The target was small ribosomal subunit protein bS20 from Chloroflexota.

Target sequence: MPNRKQGNKAARTAERKRLRNRLVRRSVKTLVTKAKSAVDAREESAYQKTKLAISSVDKAVSKGVIHRNKGARLKSLLMRNLGKGQGATG

Starting binder sequence: DDEEEVEDLLEALALQLLVAADIEEDENSLEEVEELAEEFEELAELFEDLIEDAEEDAEEGDEETAKAIAILRDGKKEVKKLAKKFKKMAKKMQ

Structure prediction before any mutation:
Amino acid sequence: MPNRKQGNKAARTAERKRLRNRLVRRSVKTLVTKAKSAVDAREESAYQKTKLAISSVDKAVSKGVIHRNKGARLKSLLMRNLGKGQGATG
Amino acid sequence: DDEEEVEDLLEALALQLLVAADIEEDENSLEEVEELAEEFEELAELFEDLIEDAEEDAEEGDEETAKAIAILRDGKKEVKKLAKKFKKMAKKMQ
């Protein structure tokens, strides 16, 4: 007998993964955006937020949600922005 | 396979907790708080959907699946609490 549940489960699993990966990408984007804003505004928390954003990028790359090349670019951008904020202050 | 998906959901939750901590640290816009509440709601739905699939697959005496379901139920409970927390926060900001 054909089992429609087997086919439906595969579809549900794939959709769940797609939605989860979308949530992960949104979370990483939010942390990156908040870190950049904190640096631009010269907030005391700017360094901490940059570390959190980098950690989130690394985790997303580790799980294959973000390609390693994109992860490297995001981290480079975060570090460059952090340097600009520090230099601009001084 | 199913264990990997459970781990992936728990890691997504951990990441959203970092976002939540970041948002709570600053004075935030109503939009940011509302989006966070919606994201926790979406995550809660993913937990529920996986629980339903795991319960359909569960065989009598399958202790690994039962443990996975218990972990998922705890995660769903936590995510729903967080969704409510940020909904209340959004109402106060209005």

All structures and changes in binding described here were computed, not measured.

In round 1, under N28→A + E42→I, the predicted interface became stronger. The binder's loop residue N28 had hydrogen-bonded to target K34, whereas alanine made no lasting contact. In binder helix 2, isoleucine gave up the salt bridge from E42 to target R26 but still lay against target L23. A nonpolar neighbor may have suited that leucine better, although neither mutation was tested alone. Both were carried forward in the current lead.

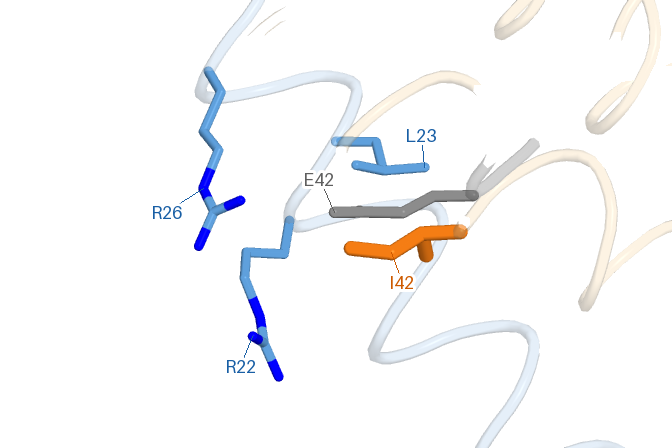
E42→I, with the old side chain in gray, the new one in orange, and target R22, L23 and R26 in blue. In every panel, a dashed line is a polar contact in that particular model; the text follows the consensus of the predictions, so the two can differ.

Round 2 tested E5→L, and here predicted binding fell sharply. E5, in binder helix 1, had formed a salt bridge with target R16. With leucine there, the binder could not be placed on the target with confidence, so no new contacts could be read. Leucine cannot pair with arginine's charge, which suggested that the bridge had helped anchor this end of the helix. The mutation was dropped.

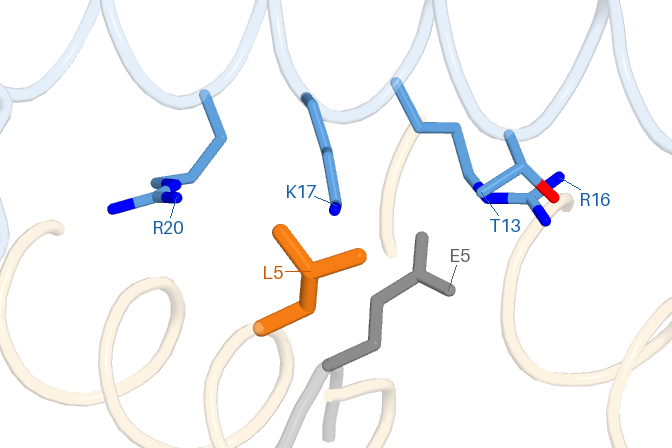
E5→L, shown with target T13, R16, K17 and R20.

In round 3, our calculations indicated that E39→D was roughly neutral toward complex formation. In the current lead, E39 of helix 2 rested against target L23. The shorter aspartate kept that contact and also met target R26, forming a salt bridge. Elsewhere, binder E35 reached R26 while binder A12 left target R20. The added charge pair brought no clear net benefit, and E39 was retained.

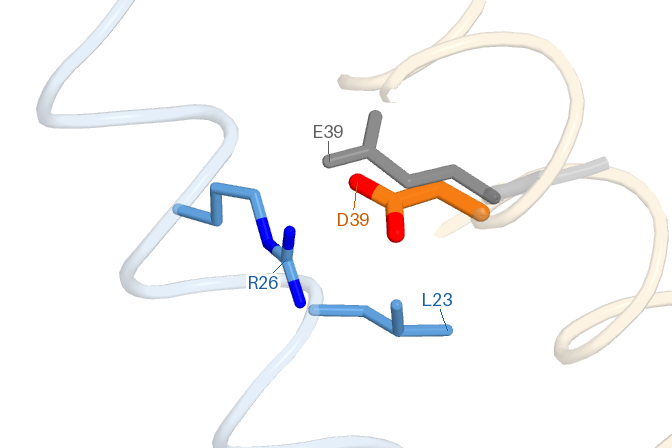
E39→D beside target L23 and R26.

Under E11→D + L36→M, in round 4, the modelled interface became neither clearly stronger nor weaker. Aspartate in binder helix 1 preserved the salt bridge from E11 to target K63 and also packed against that lysine, so a shorter acid apparently sufficed. Binder position 36, in helix 2, had no persistent target contact as either leucine or methionine. Neither mutation was kept.

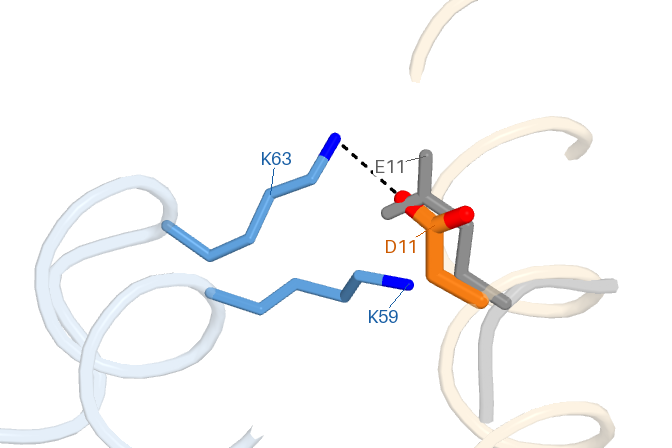
E11→D near target K59 and K63.

Round 5 introduced E39→Q + K67→E, which kept predicted binding about steady. Glutamine, similar in shape to glutamate but uncharged, lay against target L23 as E39 had, suggesting that this contact did not need a charge. The charge reversal at position 67, in binder helix 3, involved no stable contact before or after. Binder Q16 gained a hydrogen bond to target S27, but the current lead stood.

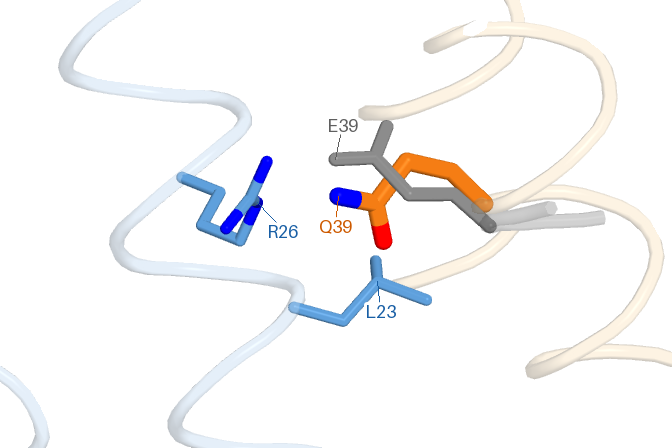
E39→Q with target L23 and R26.

For round 6, our calculations indicated that E39→I strongly disfavored complex formation. Isoleucine touched target R26 as well as L23, but the binder shifted on the target. Binder D8 lost its packing and salt bridge with target R20, and binder E11 switched from target K63 to K59. Because aspartate and glutamine had been tolerated, shape was a likelier cause than lost charge: isoleucine branches next to the backbone and may have fitted this site poorly. It was rejected.

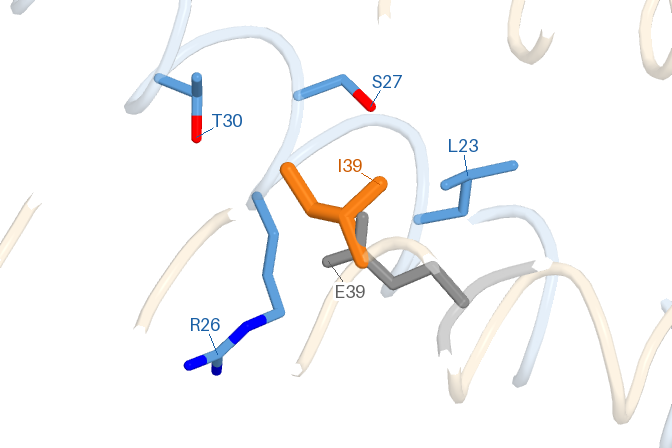
E39→I, shown with target L23, R26, S27 and T30.

In round 7, under D22→V, the computed interface grew stronger. D22, in binder helix 1, had touched target K34 and formed a salt bridge with target K49. Valine surrendered the bridge but packed against both lysines and target L31. Lysine has a long hydrocarbon stem beneath its charged tip, so these residues plausibly offered a nonpolar patch better suited to valine. Elsewhere, binder E5 gained a salt bridge to target R20, and binder Q16 a hydrogen bond to target S27. V22 joined A28 and I42 in the current lead.

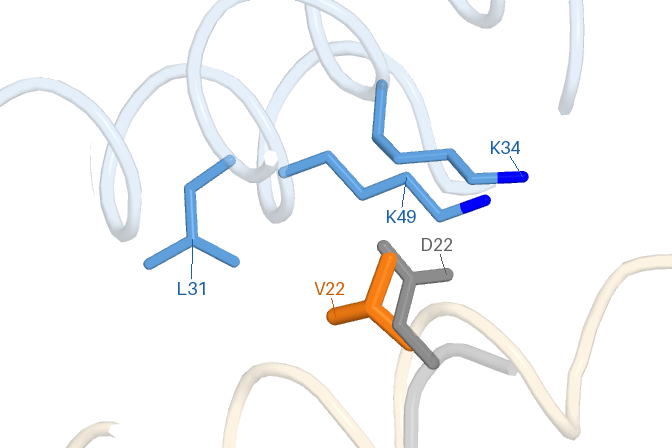
D22→V among target L31, K34 and K49.

Round 8 tested E56→D, and here predicted binding held about level. E56, in binder helix 2, had formed salt bridges with target R4 and R12. Aspartate, one methylene shorter, maintained neither, which implied that these bridges contributed little overall. Exposed charge pairs often do, because water competes for both partners. The current lead kept E56.

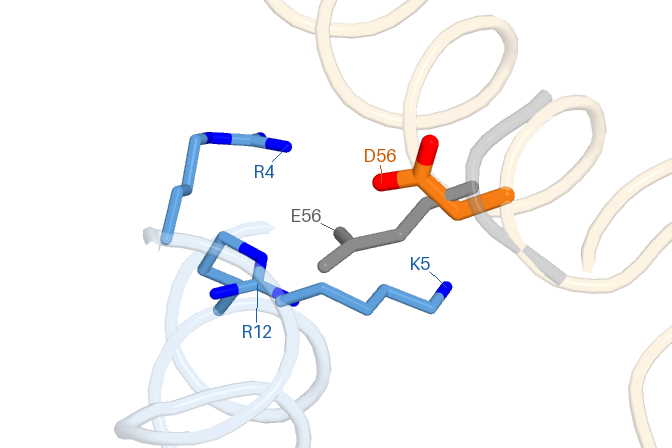
E56→D with target R4, K5 and R12.

In round 9, our calculations indicated that D49→F disfavored complex formation. D49, in binder helix 2, had packed against target R16, paired with its charge, and made a backbone hydrogen bond with target R4. Phenylalanine lay against target R12 and R16 but supplied neither polar interaction, and binder E5, D8 and A12 lost contacts with target R20. This arginine-rich region seemed to prefer a small acid to a bulky ring, and D49 stayed.

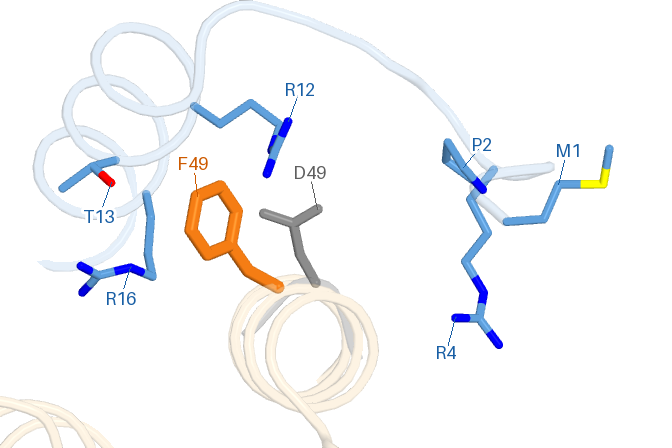
D49→F, with target residues including R4, R12, T13 and R16.

Under E11→R, in round 10, the predicted interface was about as strong as before. Reversing this helix 1 charge removed the salt bridge to target K63, and arginine found no regular partner. Binder E4 paired with K63 instead, perhaps compensating, while the bridges from binder E5 to target R20 and from binder E39 to target R26 disappeared. The mutation was not adopted.

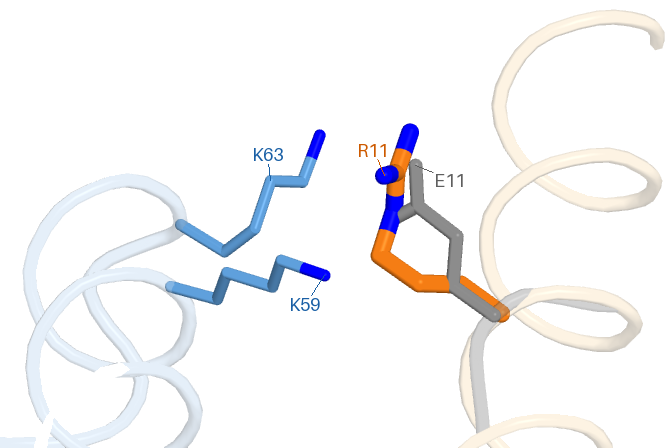
E11→R near target K59 and K63.

Round 11 made the mutation E7→D, which left computed binding essentially steady. Neither acid at this position in binder helix 1 engaged the target consistently. Shortening the side chain preserved its charge and removed no interaction, in keeping with the outcome. The current lead was unchanged.

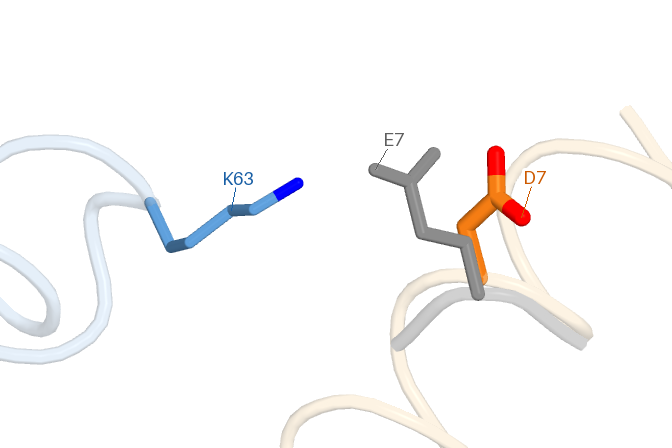
E7→D, shown with target K63.

In round 12, our calculations indicated that L9→D + E45→M greatly disfavored complex formation. L9, in binder helix 1, had only grazed target R20, and E45, in helix 2, had no sustained target contact. The mutant yielded no reliable bound arrangement, which those sparse contacts did not explain. A charge in place of leucine might have disturbed the binder's own packing, but the two mutations could not be separated. Both were discarded.

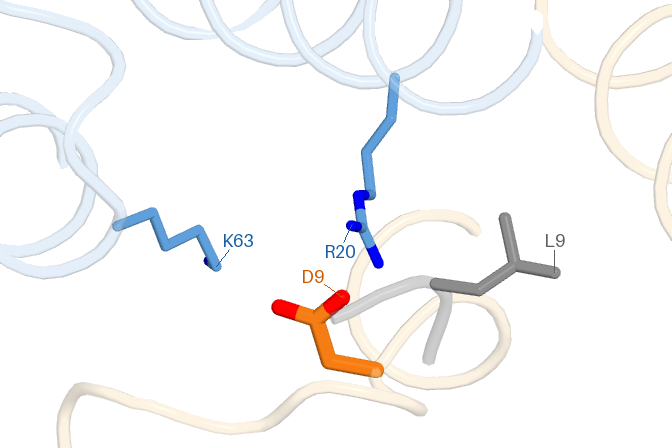
L9→D with target R20 and K63.

Under E5→A + E39→I, in round 13, the modelled interface became much weaker. Alanine lost the salt bridges from binder E5 to target R16 and R20. Isoleucine stayed against target L23 but lost the bridge that E39 made to target R26 in the current lead, although binder E35 and E38 both paired with that arginine. Since E39→I alone had been damaging in round 6, the cost of alanine remained uncertain. Neither was retained.

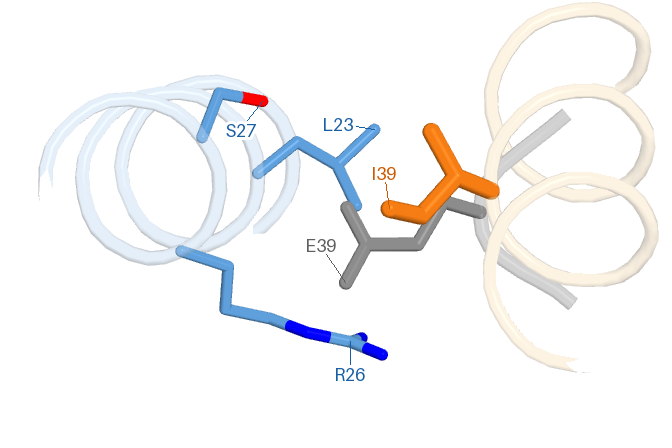
E39→I beside target L23, R26 and S27.

Round 14 tested D57→P, and here predicted binding stayed about the same. Proline removed the salt bridge from binder D57 to target K9 and made no lasting contact of its own. Proline usually disrupts helices, but this position lay toward the end of binder helix 2, at the edge of the interface, where distortion may have mattered less. D57 remained in the current lead.

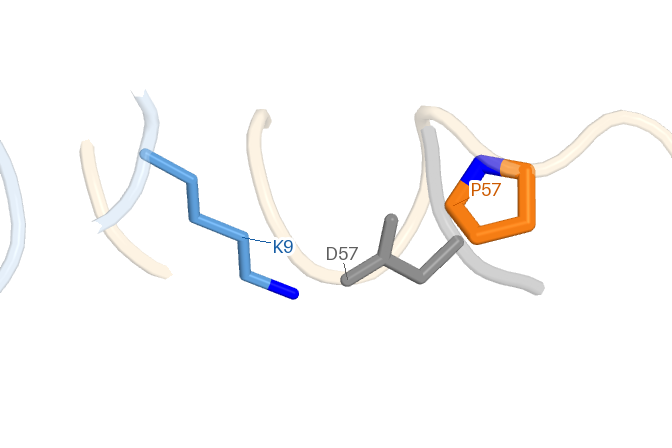
D57→P near target K9.

For round 15, our calculations indicated that E11→F + E52→P was approximately neutral toward complex formation. Phenylalanine in binder helix 1 exchanged the salt bridge with target K63 for packing against target V24, K59, A60 and K63. Proline in helix 2 lost both the packing and the salt bridge of E52 with target R4, and binder V22 slipped away from target L31. Gains and losses may have cancelled, or each may have been small. The pair was set aside.

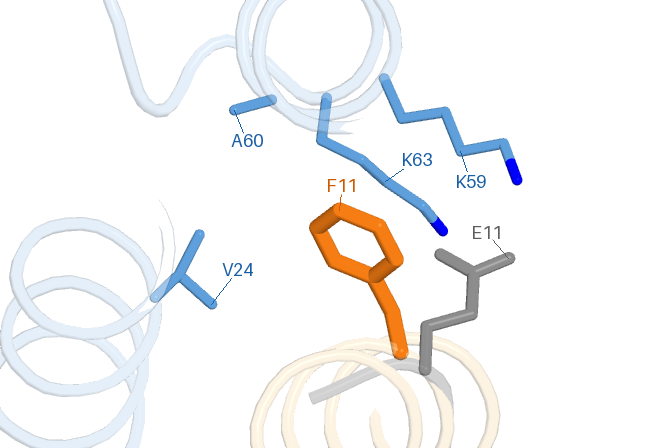
E11→F among target V24, K59, A60 and K63.

In round 16, under E39→M, the computed interface became neither appreciably stronger nor weaker. Methionine packed against target L23 and R26, and binder E38 took over the salt bridge to R26. A nonpolar residue was therefore acceptable at binder position 39. Like glutamate, aspartate and glutamine, methionine lacks a branch at the β-carbon, which supported the inference that isoleucine's shape had been the difficulty. The current lead kept E39.

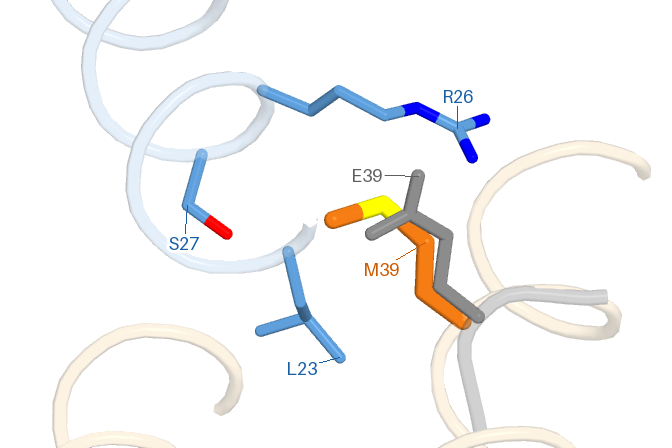
E39→M with target L23, R26 and S27.

Round 17 combined D8→N + E45→N, which held predicted binding roughly constant. D8, in binder helix 1, had formed salt bridges with target R20 and K63. Asparagine preserved its packing against R20 and hydrogen-bonded to K63, so a neutral amide appeared to be an adequate substitute. Binder position 45 still had no regular partner on the target. Neither mutation was carried forward.

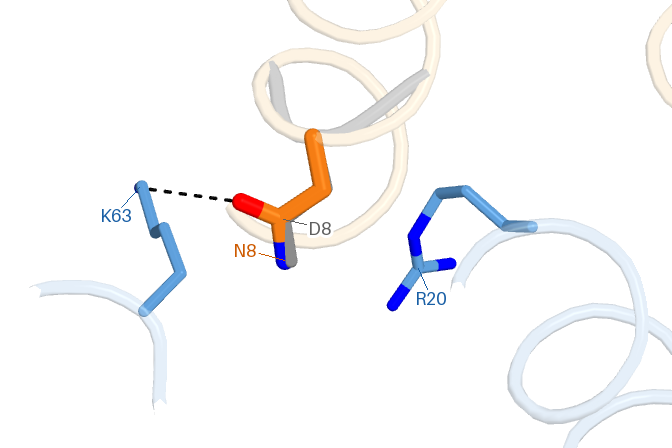
D8→N beside target R20 and K63.

In round 18, our calculations indicated that V22→P + E32→D strongly disfavored complex formation. Proline lost all of valine's packing against target L31, K34 and K49, and the binder's loop residue D26 lost its salt bridge to K34. Aspartate in binder helix 2 preserved the bridge from E32 to that lysine. Proline, which cannot donate a helical backbone hydrogen bond, was thus the likelier cause, though it was not tested alone. Both mutations were rejected.

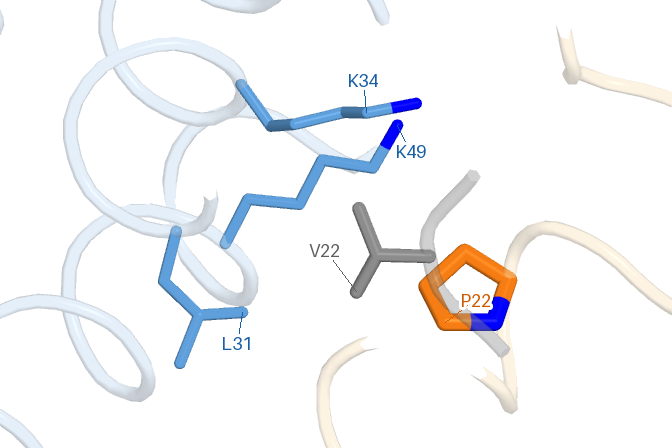
V22→P, shown with target L31, K34 and K49.

Under D8→S, in round 19, the predicted interface remained about equally strong. Serine still touched target R20 but lacked the salt bridges from binder D8 to target R20 and K63. Binder E5 also lost its bridge to R20, and binder E39 its contact with target L23. Together with round 17, this suggested that the charge at binder position 8 was dispensable. The current lead was retained.

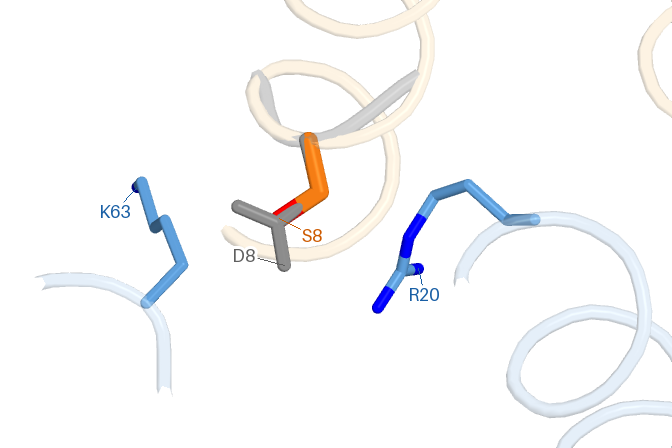
D8→S near target R20 and K63.

The best design overall was the one from round 7, which carried N28→A + E42→I + D22→V and was predicted to bind better than the starting binder.

Final binder sequence: DDEEEVEDLLEALALQLLVAAVIEEDEASLEEVEELAEEFEILAELFEDLIEDAEEDAEEGDEETAKAIAILRDGKKEVKKLAKKFKKMAKKMQ

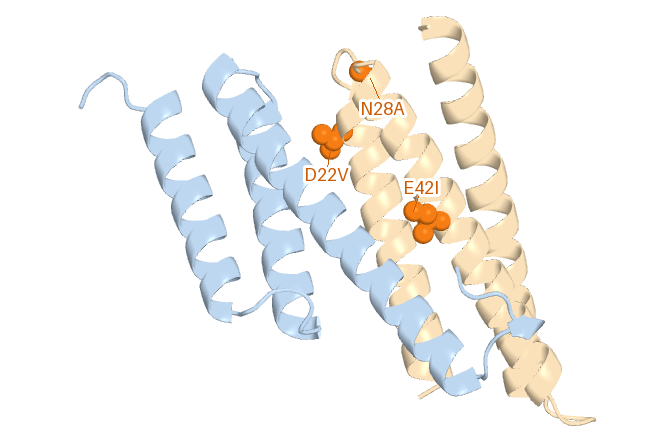
The whole final complex, with the target in pale blue, the binder in pale orange, and side chains that differ from the start as orange spheres.

For this target, the predictions favored two binder helices presenting a nonpolar strip bordered by acids. Binder L15, L18, V19, V22 and I23 covered the target surface around V24, S27, T30 and L31, while binder L43, L46 and L50 lay along target L23, R20, L19 and R16. Most of that strip was never mutated, so its role was inferred from contacts. The direct evidence came from binder position 22, where a small nonpolar side chain was preferred to a salt-bridging acid. Binder A28 and I42 were favored as a pair, with their separate effects unknown.

Among the binder's acids, the predictions most clearly favored keeping E5 and D49, both partners of target R16. Binder D53 also paired with that arginine but went untested. Salt bridges from binder positions 8, 11, 52, 56 and 57 could be lost in separate rounds with little predicted effect, and position 39 accepted acidic, amide or flexible nonpolar side chains against target L23. The predictions argued against leucine at binder position 5, isoleucine at 39 and phenylalanine at 49 and, less certainly because each came with a second mutation, against aspartate at 9 and proline at 22.